Interviewer: One lysine stands out on this target, a WXG100-family protein from Eubacteriales: it sits on a helix in the middle of the site, and several binder side chains converge on it. The binder is a nanobody, and both chains are numbered sequentially from their first residue.
Target sequence: MSESVIRKLDTSKMDAAIKAFSEGVKEYNNIRTTVKLATTNLFLDWSGKGRNAFEKDYEAIYIQLKDIEDILYELYNALVDGLSAYISSDEALNKKMTR
Starting nanobody: QVQLQESGGGLVQPGGSLRLSCAASGSTISNYDMGWYRQVPGKERELVATINDRGFTIFADSARGRFTISRGNAKNTVYLQMNNLKPEDTAVYYCWSFPSDRPLRDTWGQGTQVTVSS

Backbone model:
Amino acid sequence: MSESVIRKLDTSKMDAAIKAFSEGVKEYNNIRTTVKLATTNLFLDWSGKGRNAFEKDYEAIYIQLKDIEDILYELYNALVDGLSAYISSDEALNKKMTR
Amino acid sequence: QVQLQESGGGLVQPGGSLRLSCAASGSTISNYDMGWYRQVPGKERELVATINDRGFTIFADSARGRFTISRGNAKNTVYLQMNNLKPEDTAVYYCWSFPSDRPLRDTWGQGTQVTVSS
């Protein structure tokens, strides 16, 4: 029995997962961008003490949105790197097994 | 504080292409969200495209499929490639940027005119 059979990964399911995750990261980035655009418009017409307090809360929340986006991107990269590593490993084992 | 300088605008025929550049100085753009807005006189500024610090991009519906946005971090520059231009793309195009975790620190460029007419 070939070691490559044990290590084979259904790359079509992996590709589908990568695509779905990429779309999720894009949607999350869209939310962060939409929040930025909407609050930019709000701040143009707002003056007073309430604005300063809101700006502090908004900035704190926005930083957390960015942190989550970074985590999602890192997970996406892990999926891509994992697929590439499995494909490279499988090809290397196939070459050795067919010599 | 980052400063932004746009270039590459001009007059082009319908169906033509232009590449806008936004050179940043004063800071590296690696931790910045970058983007392009455009404004037609008498109308509000509208989003065209953004690219975040990780390279993910968002396009307005009017730009999707025709425009691409990219970053050249080595040149500290962001590019907007505009293909299949239409008369309704005529506007002043502004580069726009903020540190990705500082949403209240926006910077705008001076704008570059794009005119699409026969």
Which lysine is it, and what surrounds it?

Designer: It is the target's K36. In the starting model, the binder's D106 forms a salt bridge with it, W96 and F98 lie against it, and the backbone of P103 hydrogen-bonds to it. All four belong to CDR3. Nearby, D33 in CDR1 pairs with the target's R32, while CDR2 runs along V25, N29, K66, D70 and Y73. Everything here, poses and outcomes alike, is computed; no assay stands behind it, and whether any of these designs binds is unknown.

Interviewer: Trial 1 makes one mutation in CDR2, R to Y at position 54. What happens?

Designer: Predicted affinity stays level, so the starting design remains the incumbent. R54 forms salt bridges with the target's D70 and E74 but sits near K66, which is also positive. Y54 instead hydrogen-bonds to D70 and rests on E69 and Y73. Perhaps losing the attraction and losing the repulsion roughly cancel.

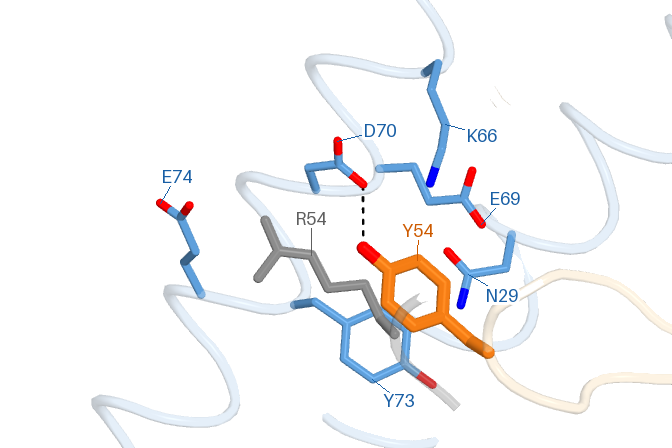
R to Y at position 54, with target residues including K66, E69, D70 and Y73; the old side chain is gray, the new one orange and the target blue. Dashes in these pictures mark polar contacts in a single prediction; the text counts only contacts that most of the models share.

Interviewer: Trial 2 stays in CDR2, with F to L at position 56.

Designer: The model sees no real difference, and the incumbent stands. F56 covers the target's V25, K26 and Y73; L56 keeps V25 and adds N29. Both side chains are hydrophobic, which may be what matters beside V25.

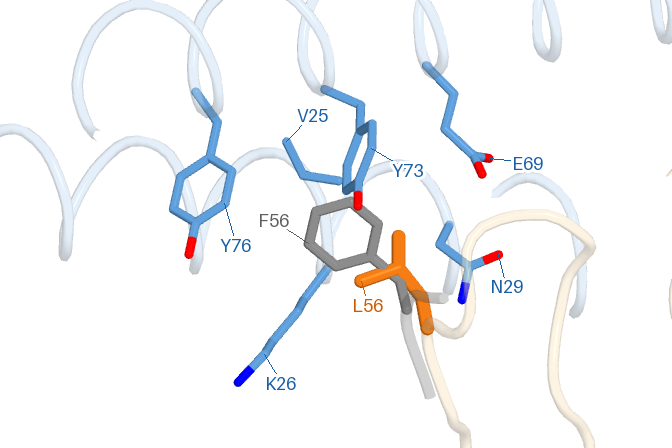
F to L at position 56, with target residues including V25, K26, N29 and Y73.

Interviewer: Trial 3 combines R to Y at position 54, I to Y at position 58 and D to N at position 101.

Designer: The modelled interface improves, and all three mutations carry forward in a new incumbent. Y54 again hydrogen-bonds to D70. In CDR2, I58 touches the target's N29, N30 and T33, whereas Y58 gives up N29 and gains L37. N101, in CDR3, makes only slight contact with I63 and K66. Since the mutation at 54 alone changes nothing in trial 1, the gain probably needs one of the others. The larger aromatic ring at 58 is a plausible contributor, but no trial isolates it.

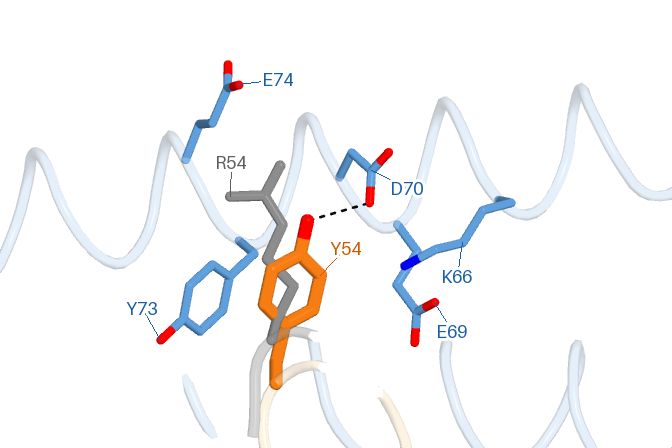
R to Y at position 54, with the target's K66, E69, D70, Y73 and E74.

Interviewer: In trial 4, the mutations are F to Y at position 56, F to L at position 98 and P to L at position 103.

Designer: Predicted affinity falls sharply, and the incumbent stays. In it, F56 lies along V25, K26, N29 and Y73, F98 sits on K36 and Y62, and P103 nestles among Y58, E59 and Y62 while its backbone bonds to K36. The model finds no reliable placement for the triple mutant, so the contacts can't say which change does the damage.

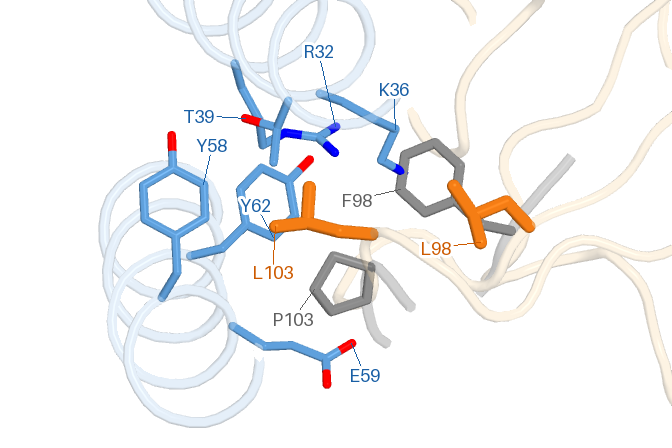
P to L at position 103 and F to L at position 98, with target residues including K36, Y58, E59 and Y62.

Interviewer: Trial 5 has a single mutation in CDR3, R to W at position 102.

Designer: It is far less likely to bind, by the model, and is dropped. R102 only grazes the target's E59 and I63 in the incumbent, and the variant has no trustworthy pose to compare. One likely factor is charge: tryptophan cannot offer the positive group that suits an acidic neighbor like E59.

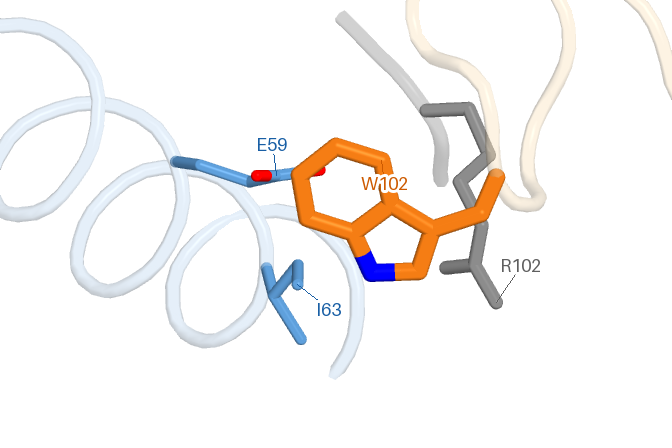
R to W at position 102, the variant laid onto the earlier design's pose, with the target's E59 and I63.

Interviewer: Trial 6 puts a histidine in CDR3: P to H at position 103.

Designer: The modelled interface deteriorates badly, so the proline stays. H103 loses the backbone bond to K36 and the contacts with Y58, E59 and Y62. Elsewhere, Y37 comes away from the target's L37, and D33 now pairs with K66. The larger, more polar side chain probably fits this pocket poorly.

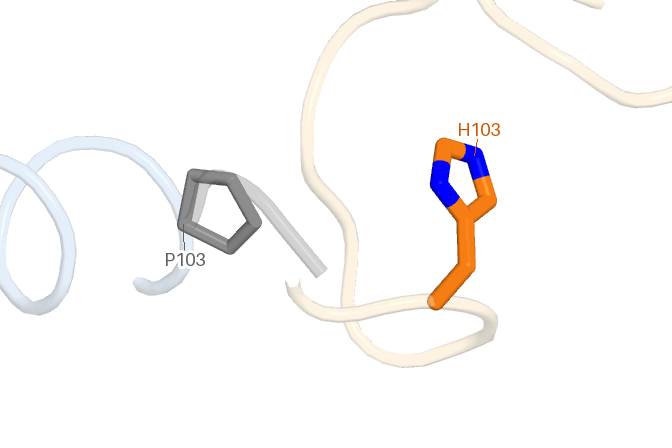
P to H at position 103, the old binder laid onto the new pose; no target residue is close enough to be drawn.

Interviewer: Trial 7 pairs F to Y at position 98 with D to N at position 106.

Designer: Predicted affinity falls, and neither mutation is kept. Y98 still touches K36 and Y62, as F98 does. N106, though, has no charge to pair with K36 and only skims T40. D33 moves over to form a salt bridge with K36 instead. The lost charge at 106 is the likelier reason, though the two changes are not separated.

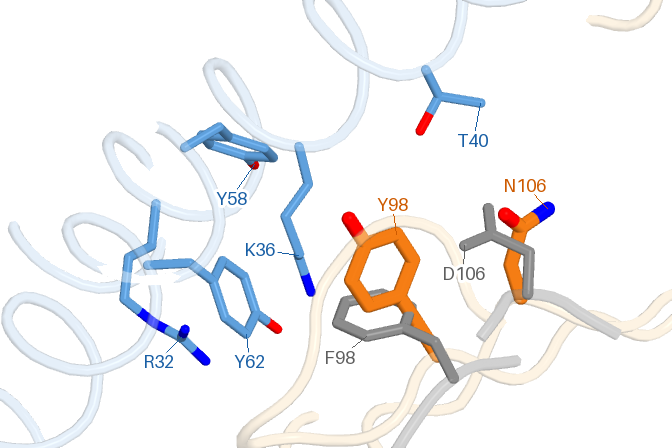
F to Y at position 98 and D to N at position 106, with target residues including K36, T40 and Y62.

Interviewer: Trial 8 returns to position 103, this time P to R.

Designer: By the model, this one is much less likely to bind, and the incumbent holds. R103 keeps no lasting contact with the target, and N52 and F56 in CDR2 both lose N29. A long, positive side chain seems a poor match for a spot beside K36.

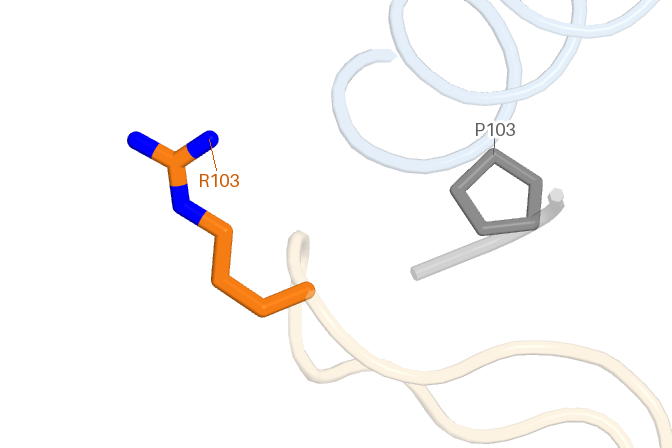
P to R at position 103, the old binder laid onto the new pose; no target residue is close enough to be drawn.

Interviewer: Trial 9 changes D to H at position 33 and W to Y at position 96.

Designer: A large predicted loss, so both original residues remain. D33 gives up its salt bridge with R32, and H33 rests on T33 of the target instead. W96 covers K36 and L37; Y96 keeps only a hydrogen bond to K36. Less charge pairing and less hydrophobic cover could both contribute, and the trial can't divide the blame.

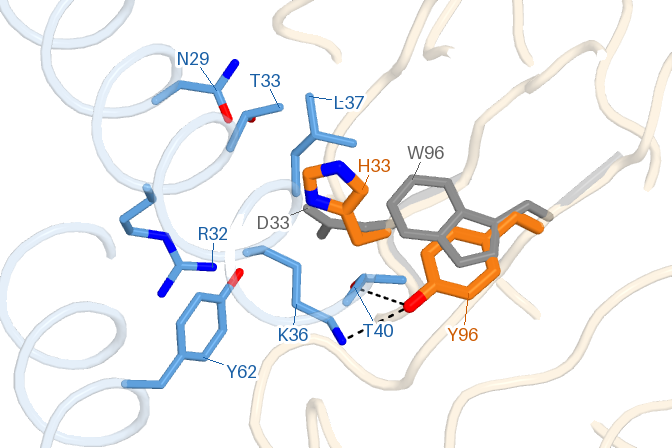
W to Y at position 96 and D to H at position 33, with target residues including R32, T33, K36 and L37.

Interviewer: Trial 10 combines T to D at position 28, D to Y at position 33 and F to Y at position 98.

Designer: Predicted affinity drops a long way, and none of the three is carried forward. Position 28, in CDR1, has no steady contact before or after. Y33 hydrogen-bonds to R32 and E69 and touches K66, while Y98 keeps its contacts and adds a bond to Y62. On contacts alone this looks respectable, so they don't explain the result. The missing negative charge opposite R32 is one candidate.

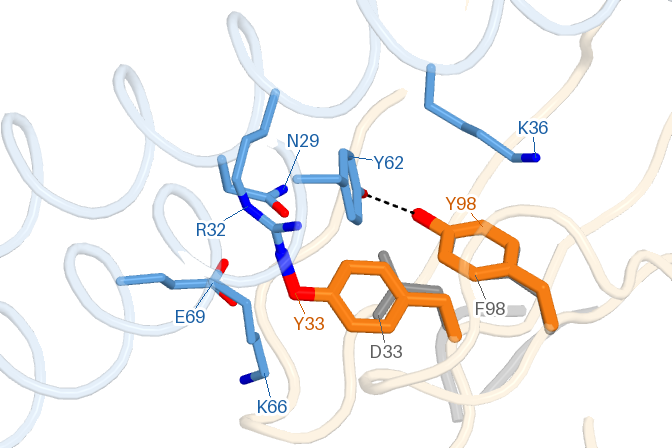
D to Y at position 33 and F to Y at position 98, with target residues including R32, K36, Y62 and E69.

Interviewer: Next, trial 11: Y to I at position 54, W to A at position 96 and P to M at position 103.

Designer: The interface is predicted to be far worse, and the incumbent stays. It loses Y54 from D70 and Y73, W96 from K36 and L37, and P103 from its place by Y58. No dependable pose emerges, so the share of each is unknown. Alanine is much smaller than tryptophan, which may leave K36 and L37 exposed.

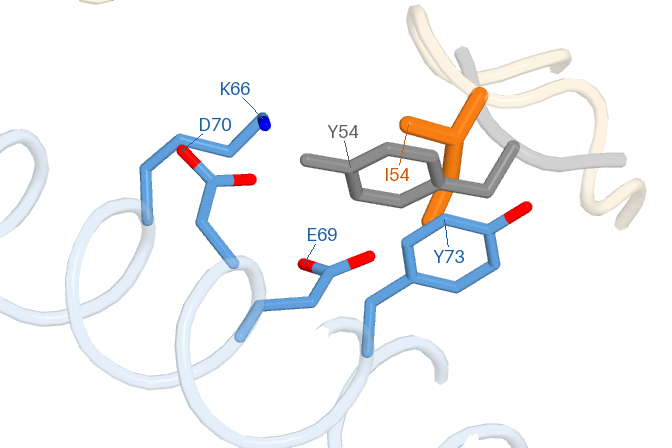
Y to I at position 54, with the target's K66, E69, D70 and Y73.

Interviewer: Trial 12 tests T to Y at position 50 and S to D at position 100.

Designer: Binding becomes far less likely in the model, and both are rejected. T50, in CDR2, sits against the target's T33, and S100, in CDR3, against K66. An acid near K66 sounds attractive, yet the model can't place this variant reliably. Tyrosine's bulk at 50 may be the trouble, but that is a guess.

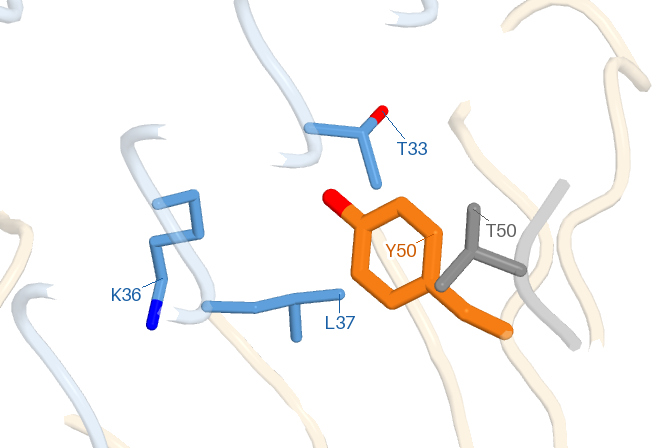
T to Y at position 50, with the target's T33, K36 and L37.

Interviewer: Trial 13 takes Y to Q at position 54 with P to V at position 103.

Designer: Predicted affinity is lower, and the incumbent is unchanged. V103 reproduces every contact of P103, including the backbone bond to K36. Q54 still bonds to D70 and touches Y73, but no longer lies against D70. These small shifts don't account for the drop; the loss of an aromatic ring next to Y73 is one possibility.

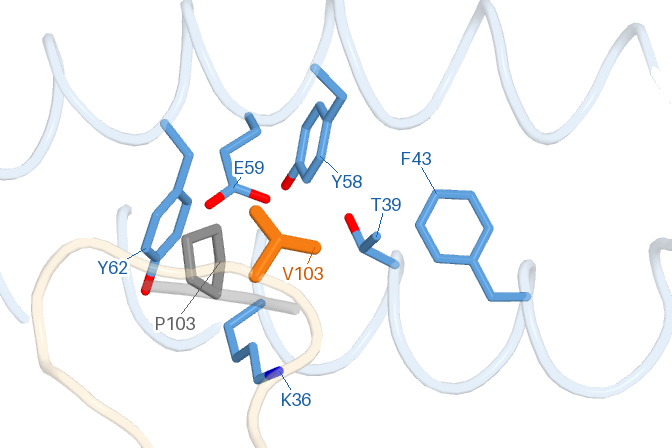
P to V at position 103, with target residues including K36, Y58, E59 and Y62.

Interviewer: In trial 14 the mutations are Y to K at position 58, P to N at position 103 and D to E at position 106.

Designer: The modelled interface deteriorates severely, and all three are discarded. The whole pose shifts. K58 keeps N30 but loses T33 and L37. N103 holds its neighbors and still bonds to K36, while E106 leaves K36 for T40. So a negative charge at 106 may not be enough; side-chain length could matter too.

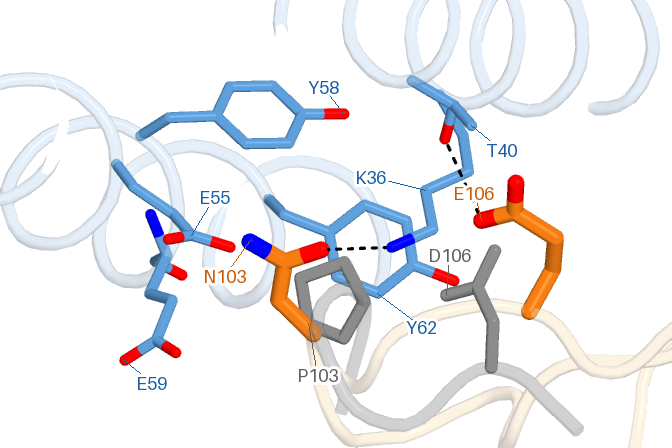
P to N at position 103 and D to E at position 106, with target residues including K36, T40, E59 and Y62.

Interviewer: Trial 15 is a small change, Y to F at position 58.

Designer: It ranks level with the incumbent, which stays. F58 keeps N30 and T33 and loses L37. The two differ by one hydroxyl, so the aromatic ring probably does most of the work here.

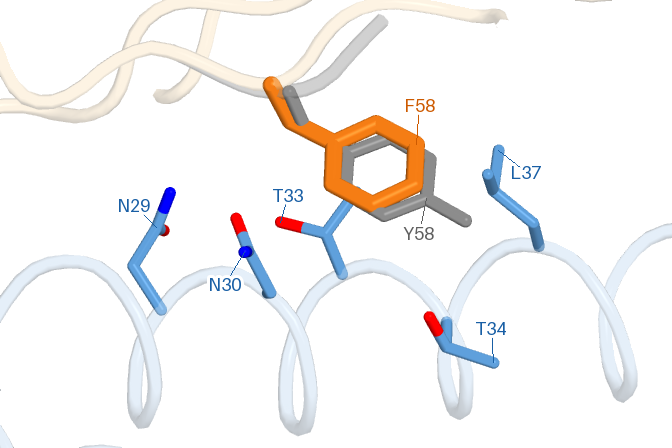
Y to F at position 58, with the target's N29, N30, T33, T34 and L37.

Interviewer: Trial 16 goes back to CDR2, with Y to F at position 54 and F to L at position 56.

Designer: Predicted affinity rises, and both mutations join the incumbent. F54 drops the hydrogen bond to D70 but settles against V25, E69 and Y73. L56 keeps V25 and N29. A more hydrophobic ring beside V25 and Y73 is a reasonable explanation. Leucine at 56 is neutral by itself in trial 2, but that is on the starting design, so the credit stays shared.

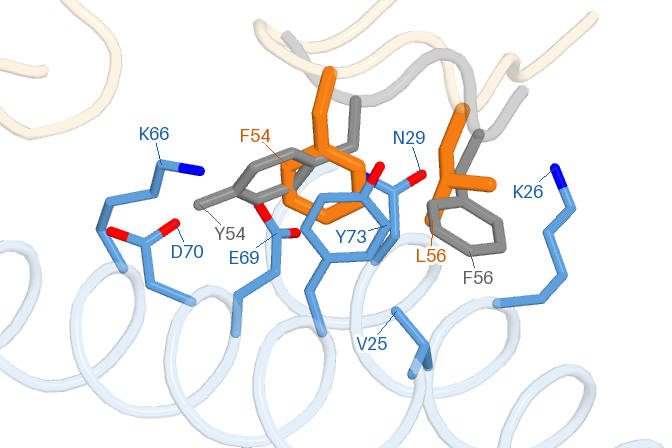
Y to F at position 54 and F to L at position 56, with target residues including V25, N29, D70 and Y73.

Interviewer: Trial 17 has one mutation in CDR3, S to H at position 100.

Designer: The variant is more likely to bind, by the model, and becomes the incumbent. H100 still lies against K66, as S100 does, though the backbone bond to R32 goes. Next door, R102 gains a salt bridge with E55 and closer contact with E59, and P103 trades Y58 for I63. The larger side chain may help settle the loop, but that is an inference.

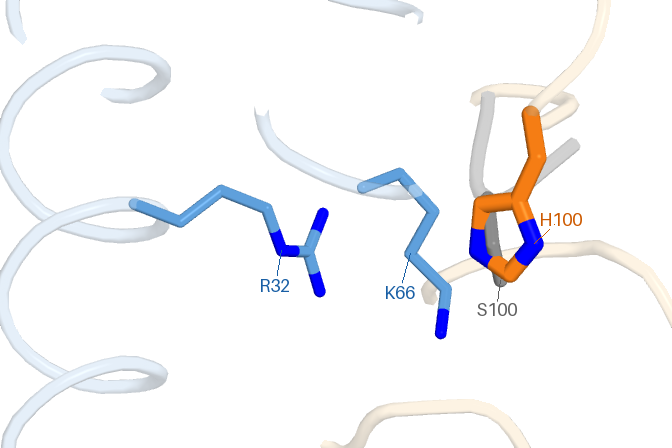
S to H at position 100, with the target's R32 and K66.

Interviewer: Which design ends up best overall, and how does it differ from the start?

Designer: The one from trial 17. It carries R to F at position 54, F to L at 56, I to Y at 58, S to H at 100 and D to N at 101. Its predicted affinity is far higher than the starting design's, and its modelled pose is a confident one.
Final nanobody: QVQLQESGGGLVQPGGSLRLSCAASGSTISNYDMGWYRQVPGKERELVATINDFGLTYFADSARGRFTISRGNAKNTVYLQMNNLKPEDTAVYYCWSFPHNRPLRDTWGQGTQVTVSS

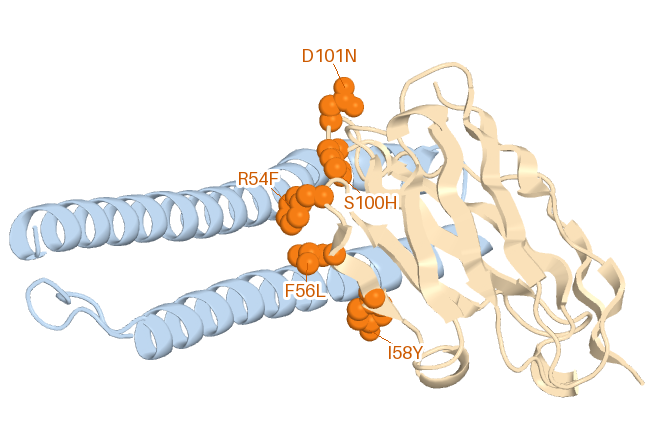
The whole final complex, target pale blue and binder pale orange, with the side chains that differ from the start as orange spheres.

Interviewer: So what does this target want from a binder?

Designer: The predictions favor feeding K36 from several sides. They favor aspartate at 106, since neither asparagine nor glutamate keeps the salt bridge, though both arrive with other mutations. They favor tryptophan at 96 to cover K36 and L37, and proline at 103. There, histidine and arginine each fail badly alone, while leucine, methionine, valine and asparagine appear only in losing combinations.

Around that center, aspartate at 33 suits R32, and arginine at 102 suits the acidic E55 and E59; tryptophan at 102 is strongly disfavored. In CDR2, an aromatic ring at 58 looks useful, tyrosine or phenylalanine alike. Phenylalanine at 54 with leucine at 56 serves the patch around V25 and Y73. Histidine at 100 beats serine beside K66.

What to avoid is a bulky or charged replacement for P103, or giving up the acids that face R32 and K36. Some questions stay open: tyrosine at 98 keeps its contacts yet appears only in losing combinations, and the separate effects of asparagine at 101 and tyrosine at 50 are never isolated.